# Side-chain swaps in a nanobody against a bacterial PhnO-related protein

The surface this nanobody covers on its target, a bacterial PhnO-related protein, is mostly helical, with leucines set among acidic and polar residues. Nearby strand residues and the amino terminus complete the patch.

The target sequence is: MQNFIVYGHCDKGIKFRPSDWTERLVNTHTTTQQSKQCVHVFNINGIKGIKVKTCLEETNLVLLNQILDFATSNNLVIKYIGRYDEKSD

The starting nanobody is: DVQLVESGGGLVQAGGSLRLSCAASGFTYDDYLDYWGRQAPGKGREWVSGILSRGGYTAYASSVKGRFTISRDNAKNTLYLQMNNLKPEDTALYYCARFDLGRYPRRYWGQGTQVTVSS

All structures here are computed rather than measured, as is every verdict on whether a swap strengthens, weakens or maintains binding. Each mutant is made from, and compared with, the parent sequence, meaning the best design so far. Residues are numbered sequentially along each chain, without an antibody scheme, and swapped residues always belong to the binder.

1. What follows from methionine in place of Pro105 and serine in place of Arg107, both in CDR3? The mutant ranks far worse. In the parent sequence, Pro105 rests on target Ile78 and Tyr80, while Arg107 forms a salt bridge with target Asp69 and hydrogen bonds to Thr72 and Ser73. Serine lacks that reach and charge, but the mutant cannot be placed reliably, and either swap could be responsible.

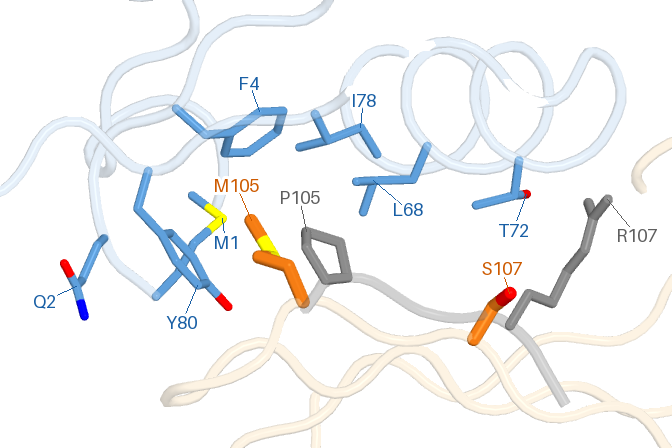
Methionine in place of Pro105 and serine in place of Arg107, with old side chains gray, new ones orange, and target residues, including Thr72, Ile78 and Tyr80, blue. In every panel, a dashed line is a polar contact in that particular model; the text counts only contacts that most of the models share.

2. How does the binder fare with isoleucine in place of both Asp31 and Phe99, and tyrosine in place of Arg107? The combination is predicted to be very harmful. Asp31 in CDR1 normally hydrogen-bonds to the backbone of target Met1, and Phe99 in CDR3 covers target Leu68, Asp69 and Thr72. No dependable complex emerges, possibly because the swaps remove a hydrogen-bond acceptor, a flat ring and a positive charge at once.

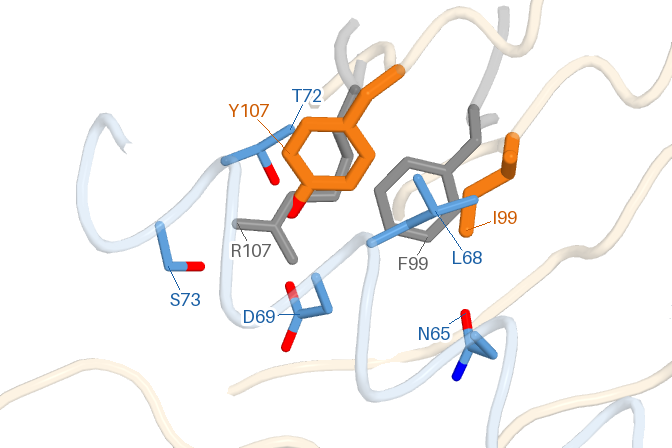
Tyrosine in place of Arg107 and isoleucine in place of Phe99, near target Leu68, Asp69 and Thr72.

3. What about phenylalanine in place of Leu33 and tyrosine in place of Phe99? This pair ranks far worse. The parent's Leu33, in CDR1, sits against target Leu61, Leu64 and Asn65, with Phe99 further along the same helical face. Both replacements are larger, so crowding is plausible, though the modelled complex is too uncertain to show it.

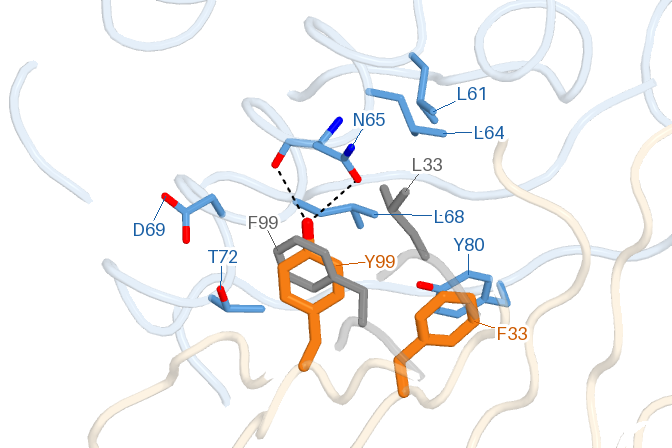
Tyrosine in place of Phe99 and phenylalanine in place of Leu33, facing target Leu61, Leu64, Asn65 and Leu68.

4. What is the effect of lysine in place of Arg54 and tyrosine in place of Leu101? It is predicted to be helpful, and this mutant becomes the parent sequence. Position 54 in CDR2 has no persistent contact either way. Tyr101 in CDR3, like the leucine, lies against target Met1 and bonds through its backbone to target Tyr80. The binder's framework Trp47 gains a hydrogen bond to target Asn65, but the swapped residues' own contacts do not explain the improvement.

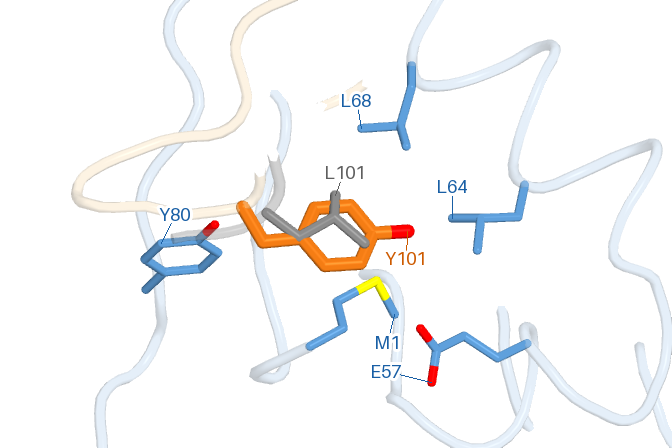
Tyrosine in place of Leu101, among target Met1, Leu68 and Tyr80.

5. Where does a mutant land with asparagine in place of Ala59 and serine in place of Arg107? It ranks far worse. Ala59 in CDR2 no longer meets target Leu61, and Arg107's links to target Asp69 and Ser73 are gone. The nanobody settles differently, with Asn59 against target Ile14 and Ser107 grazing target Ile44 and Asn45, which suggests that the lost contacts help fix its position.

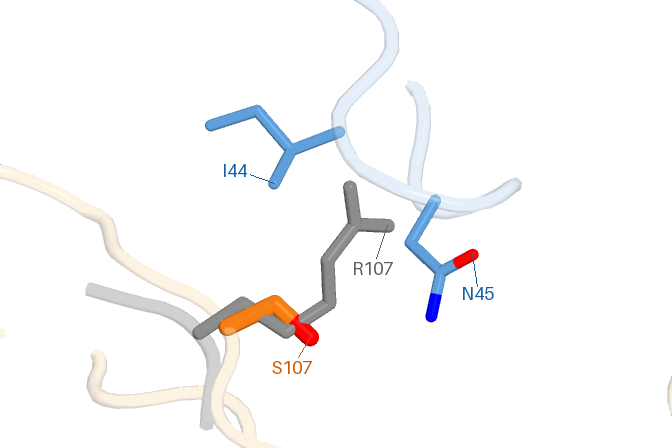
Serine in place of Arg107 near target Ile44 and Asn45, with the old binder laid onto the new pose.

6. What comes of threonine in place of Leu52, with glutamate in place of both Tyr104 and Arg107? These swaps are predicted to be very harmful. In the parent sequence, Leu52 in CDR2 touches target Glu57 and Leu61, and Tyr104 in CDR3 only brushes target Ile78 and Tyr80. The mutant has no trustworthy placement, but repulsion is a reasonable guess, since target Asp69 would face an acid instead of its positive partner.

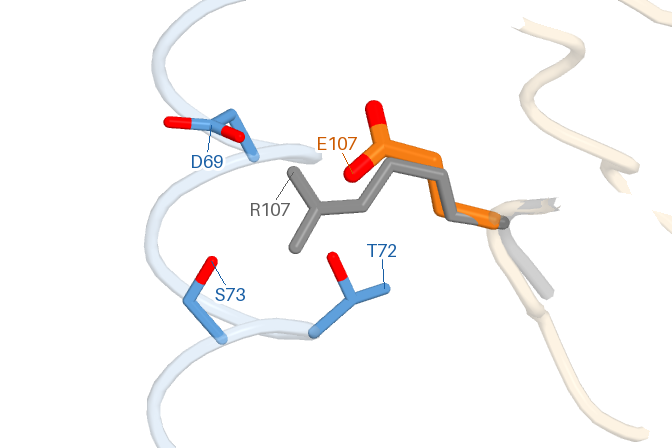
Glutamate in place of Arg107, overlaid on the earlier pose beside target Asp69, Thr72 and Ser73.

7. How do glycine in place of both Asp31 and Arg107, and phenylalanine in place of Tyr35, affect the design? It ranks far worse. Glycine has no side chain to bond with target Met1 or Asp69, and phenylalanine drops the hydroxyl from a CDR1 residue lying against target Asn65. With no convincing structure for the mutant, these losses remain only possible causes.

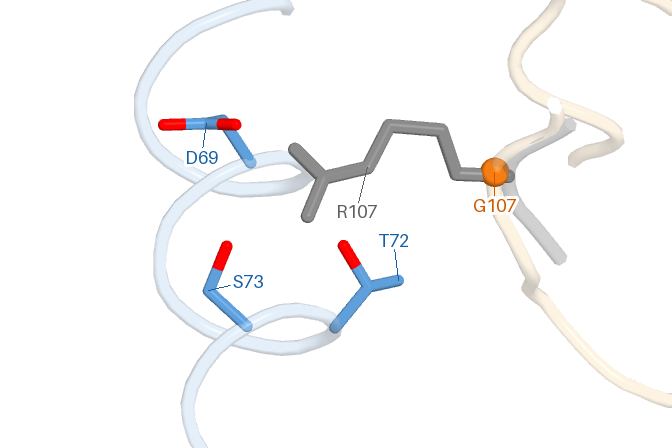
Glycine in place of Arg107, superimposed on the earlier pose with target Asp69, Thr72 and Ser73.

8. What happens with serine in place of Tyr29 and leucine in place of Tyr101? The result ranks worse. Neither residue at CDR1 position 29 holds a steady contact, and Leu101 still meets target Met1 and Tyr80, so the contacts offer no explanation. Together with mutant 4, this suggests a preference for tyrosine at 101, although neither comparison isolates it.

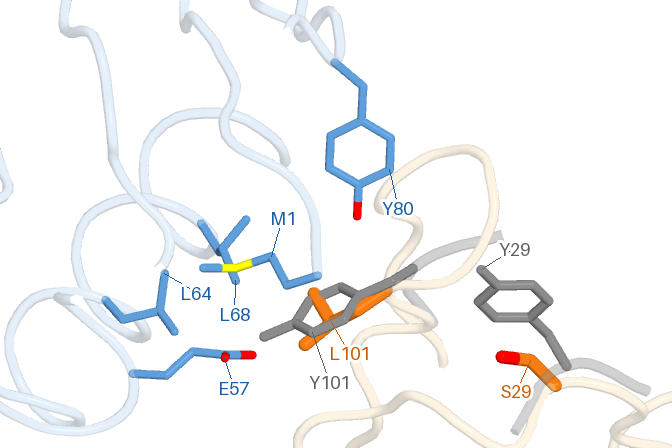
Leucine in place of Tyr101 and serine in place of Tyr29, shown with target Met1, Leu68 and Tyr80.

9. What do threonine in place of Leu52, arginine in place of Tyr57 and isoleucine in place of Pro105 do together? They are predicted to be helpful, and all pass into the parent sequence. Thr52 keeps the contacts with target Glu57 and Leu61. Arg57 in CDR2 adds a salt bridge to target Glu58, which tyrosine only leans on. Ile105 retains target Leu68, Ile78 and Tyr80 and reaches Phe4, while the backbone of binder Gly102 gains a hydrogen bond to target Tyr80. Charge pairing and fuller nonpolar packing may both contribute.

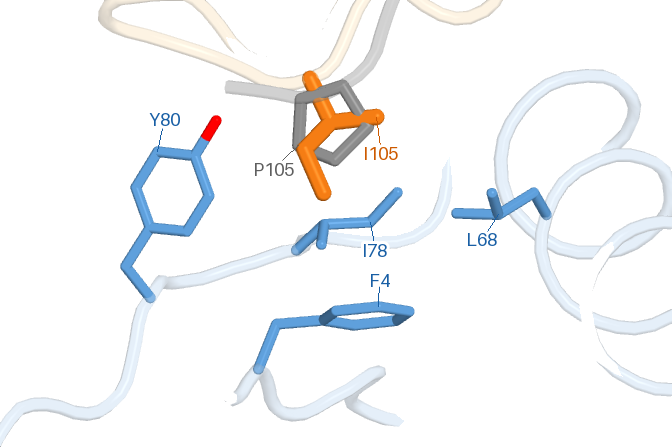
Isoleucine in place of Pro105, among target Phe4, Leu68, Ile78 and Tyr80.

10. How does CDR3 take glycine in place of Phe99 and proline in place of Tyr101? The mutant ranks far worse. It gives up rings that cover target Met1, Leu68, Asp69 and Thr72. Proline also constrains the backbone and lacks an amide hydrogen, which might disturb the bond to target Tyr80, though no reliable pose confirms this.

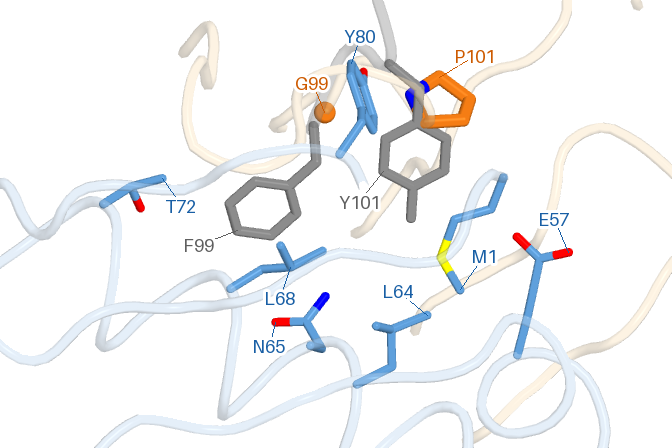
Proline in place of Tyr101 and glycine in place of Phe99, laid onto the earlier pose near target Met1, Leu68 and Tyr80.

11. What results from glycine in place of both Asp31 and Arg107, with serine in place of Tyr104? The set is predicted to be very harmful. Gly31 loses target Met1, and Gly107 merely skims target Thr72, without the salt bridge or hydrogen bonds. Position 104 stays marginal. Binder Tyr101 also leaves target Leu68, and a new hydrogen bond from binder Tyr35 to target Asp69 apparently cannot compensate.

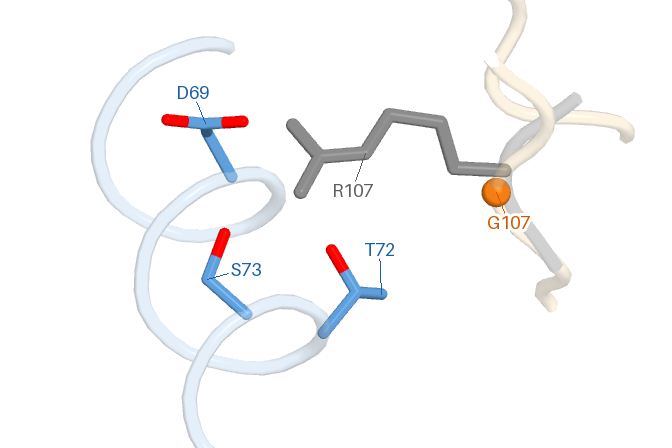
Glycine in place of Arg107, opposite target Asp69, Thr72 and Ser73.

12. How does a mutant compare when it has phenylalanine in place of Leu33, serine in place of Arg57 and histidine in place of Phe99? It ranks worse. Phe33 misses target Leu64, Ser57 forfeits the salt bridge to target Glu58, and His99 loses target Thr72. Binder His99 and Tyr35 now hydrogen-bond to target Asp69, but binder Arg107 stops packing against it, and binder Ile105 leaves target Leu68. The losses seem to outweigh the new bonds.

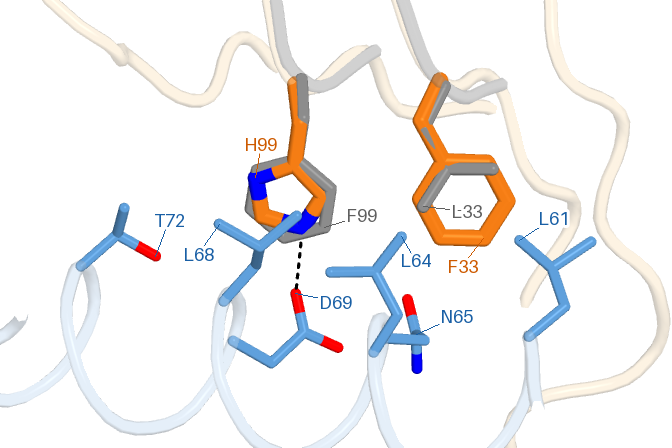
Histidine in place of Phe99 and phenylalanine in place of Leu33, along target Leu61, Leu64, Leu68 and Asp69.

13. What about histidine in place of both Arg57 and Phe99, with leucine in place of Tyr101? This is predicted to be harmful. His57, probably neutral, touches target Glu58 without a salt bridge, and Leu101 falls short of target Leu68. His99 again trades contact with target Thr72 for a hydrogen bond to Asp69. Every swap gives something up, so none can be singled out.

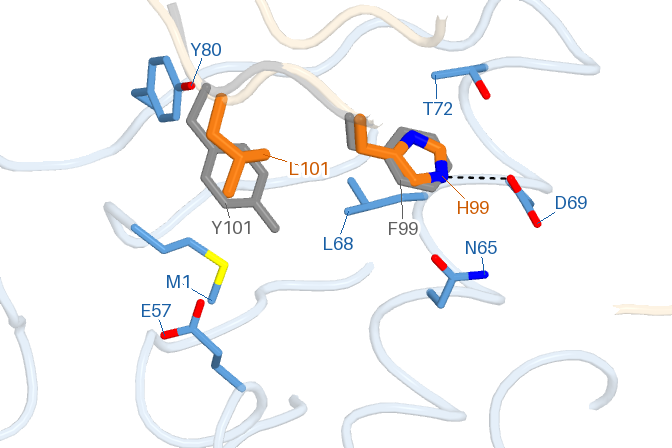
Histidine in place of Phe99 and leucine in place of Tyr101, near target Met1, Leu68, Asp69 and Tyr80.

14. Where do isoleucine in place of Asp31 and histidine in place of Phe99 leave the design? It ranks worse. Ile31 removes a negative charge near target Glu57, but packs against target Met1 instead of bonding to its backbone. His99 behaves as before. Any relief from repulsion seems too small to offset the other changes.

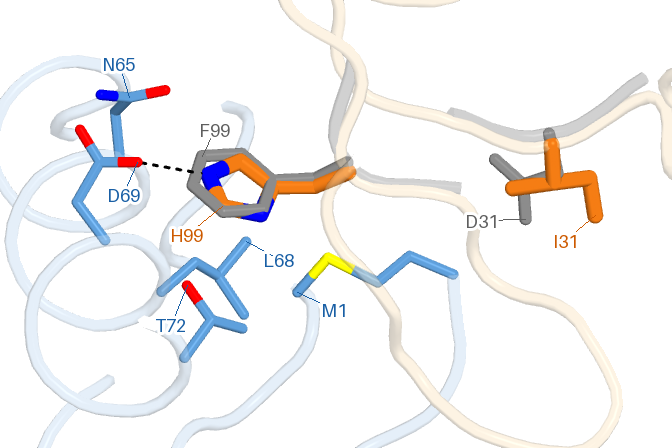
Histidine in place of Phe99 and isoleucine in place of Asp31, with target Met1, Leu68 and Asp69.

15. What if histidine in place of Phe99 comes with phenylalanine in place of Thr52? The pair is predicted to be very harmful. His99 repeats its trade, while Phe52 keeps target Glu57 and Leu61 and adds Leu64. The drop exceeds those of the other His99 mutants, suggesting that a ring suits position 52 poorly, although its contacts do not show why.

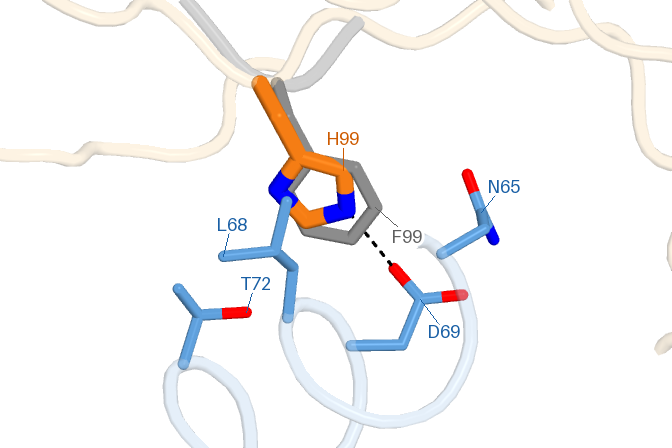
Histidine in place of Phe99, beside target Asn65, Leu68, Asp69 and Thr72.

16. How do asparagine in place of Asp31, glutamine in place of Gly50 and lysine in place of Arg107 perform? Together they rank far worse. Asn31 keeps the bond to target Met1. Lys107 preserves the salt bridge to target Asp69 but not the hydrogen bonds to Thr72 and Ser73. In CDR2, where glycine hardly meets the target, Gln50 bonds to target Leu61 and Asn65, while binder Leu33 and Trp47 lose their packing on Asn65. Crowding there, or the loss of arginine's forked tip, could explain the fall.

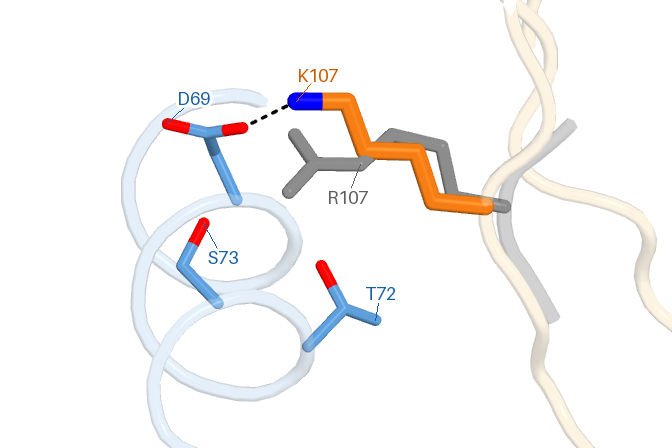
Lysine in place of Arg107, facing target Asp69, Thr72 and Ser73.

17. What follows from leucine in place of Ile51, tryptophan in place of Phe99 and alanine in place of Tyr104? The swaps are predicted to be harmless, ranking about level with the parent sequence, which is retained. Positions 51, in CDR2, and 104 scarcely engage the target. Trp99 keeps the phenylalanine's contacts and hydrogen-bonds to target Asn65, which binder Leu33 and Tyr35 no longer pack against. Binder Tyr101 gains a bond to target Glu57 but loses Leu68, so gains and losses may cancel.

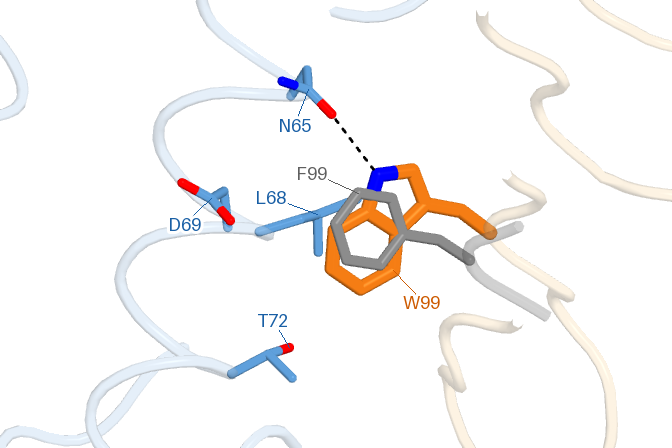
Tryptophan in place of Phe99, against target Asn65, Leu68, Asp69 and Thr72.

The best design overall is mutant 9, which carries Thr52, Lys54, Arg57, Tyr101 and Ile105. It ranks far better than the start, and its interface is predicted with confidence.

Its sequence is: DVQLVESGGGLVQAGGSLRLSCAASGFTYDDYLDYWGRQAPGKGREWVSGITSKGGRTAYASSVKGRFTISRDNAKNTLYLQMNNLKPEDTALYYCARFDYGRYIRRYWGQGTQVTVSS

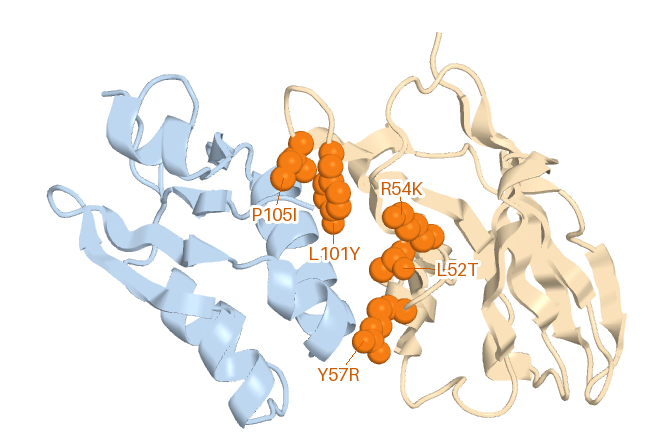
The final complex, with the target pale blue, the binder pale orange and side chains that differ from the start as orange spheres.

The predictions favor a binder that covers the target's leucines with nonpolar side chains and meets its acids with arginine. Binder Arg107 engages target Asp69, Thr72 and Ser73, and every mutant replacing it ranks far worse, though always alongside other swaps. Binder Arg57 similarly pairs with target Glu58.

For packing, the favored binder has Leu33 and compact residues at 52 and 59 around target Leu61, phenylalanine or possibly tryptophan at 99 over target Leu68, and Ile105 against target Phe4, Ile78 and Tyr80. Its Tyr101 covers target Met1, its backbone at 101 and 102 bonds to target Tyr80, and its Tyr35 and Trp47 rest on target Asn65.

The predictions argue against combinations that remove either arginine, put histidine or a non-aromatic residue at 99, place proline at 101, or add bulk at 33, 50 or 52. Extra hydrogen bonds are not expected to be enough when existing packing is lost with them.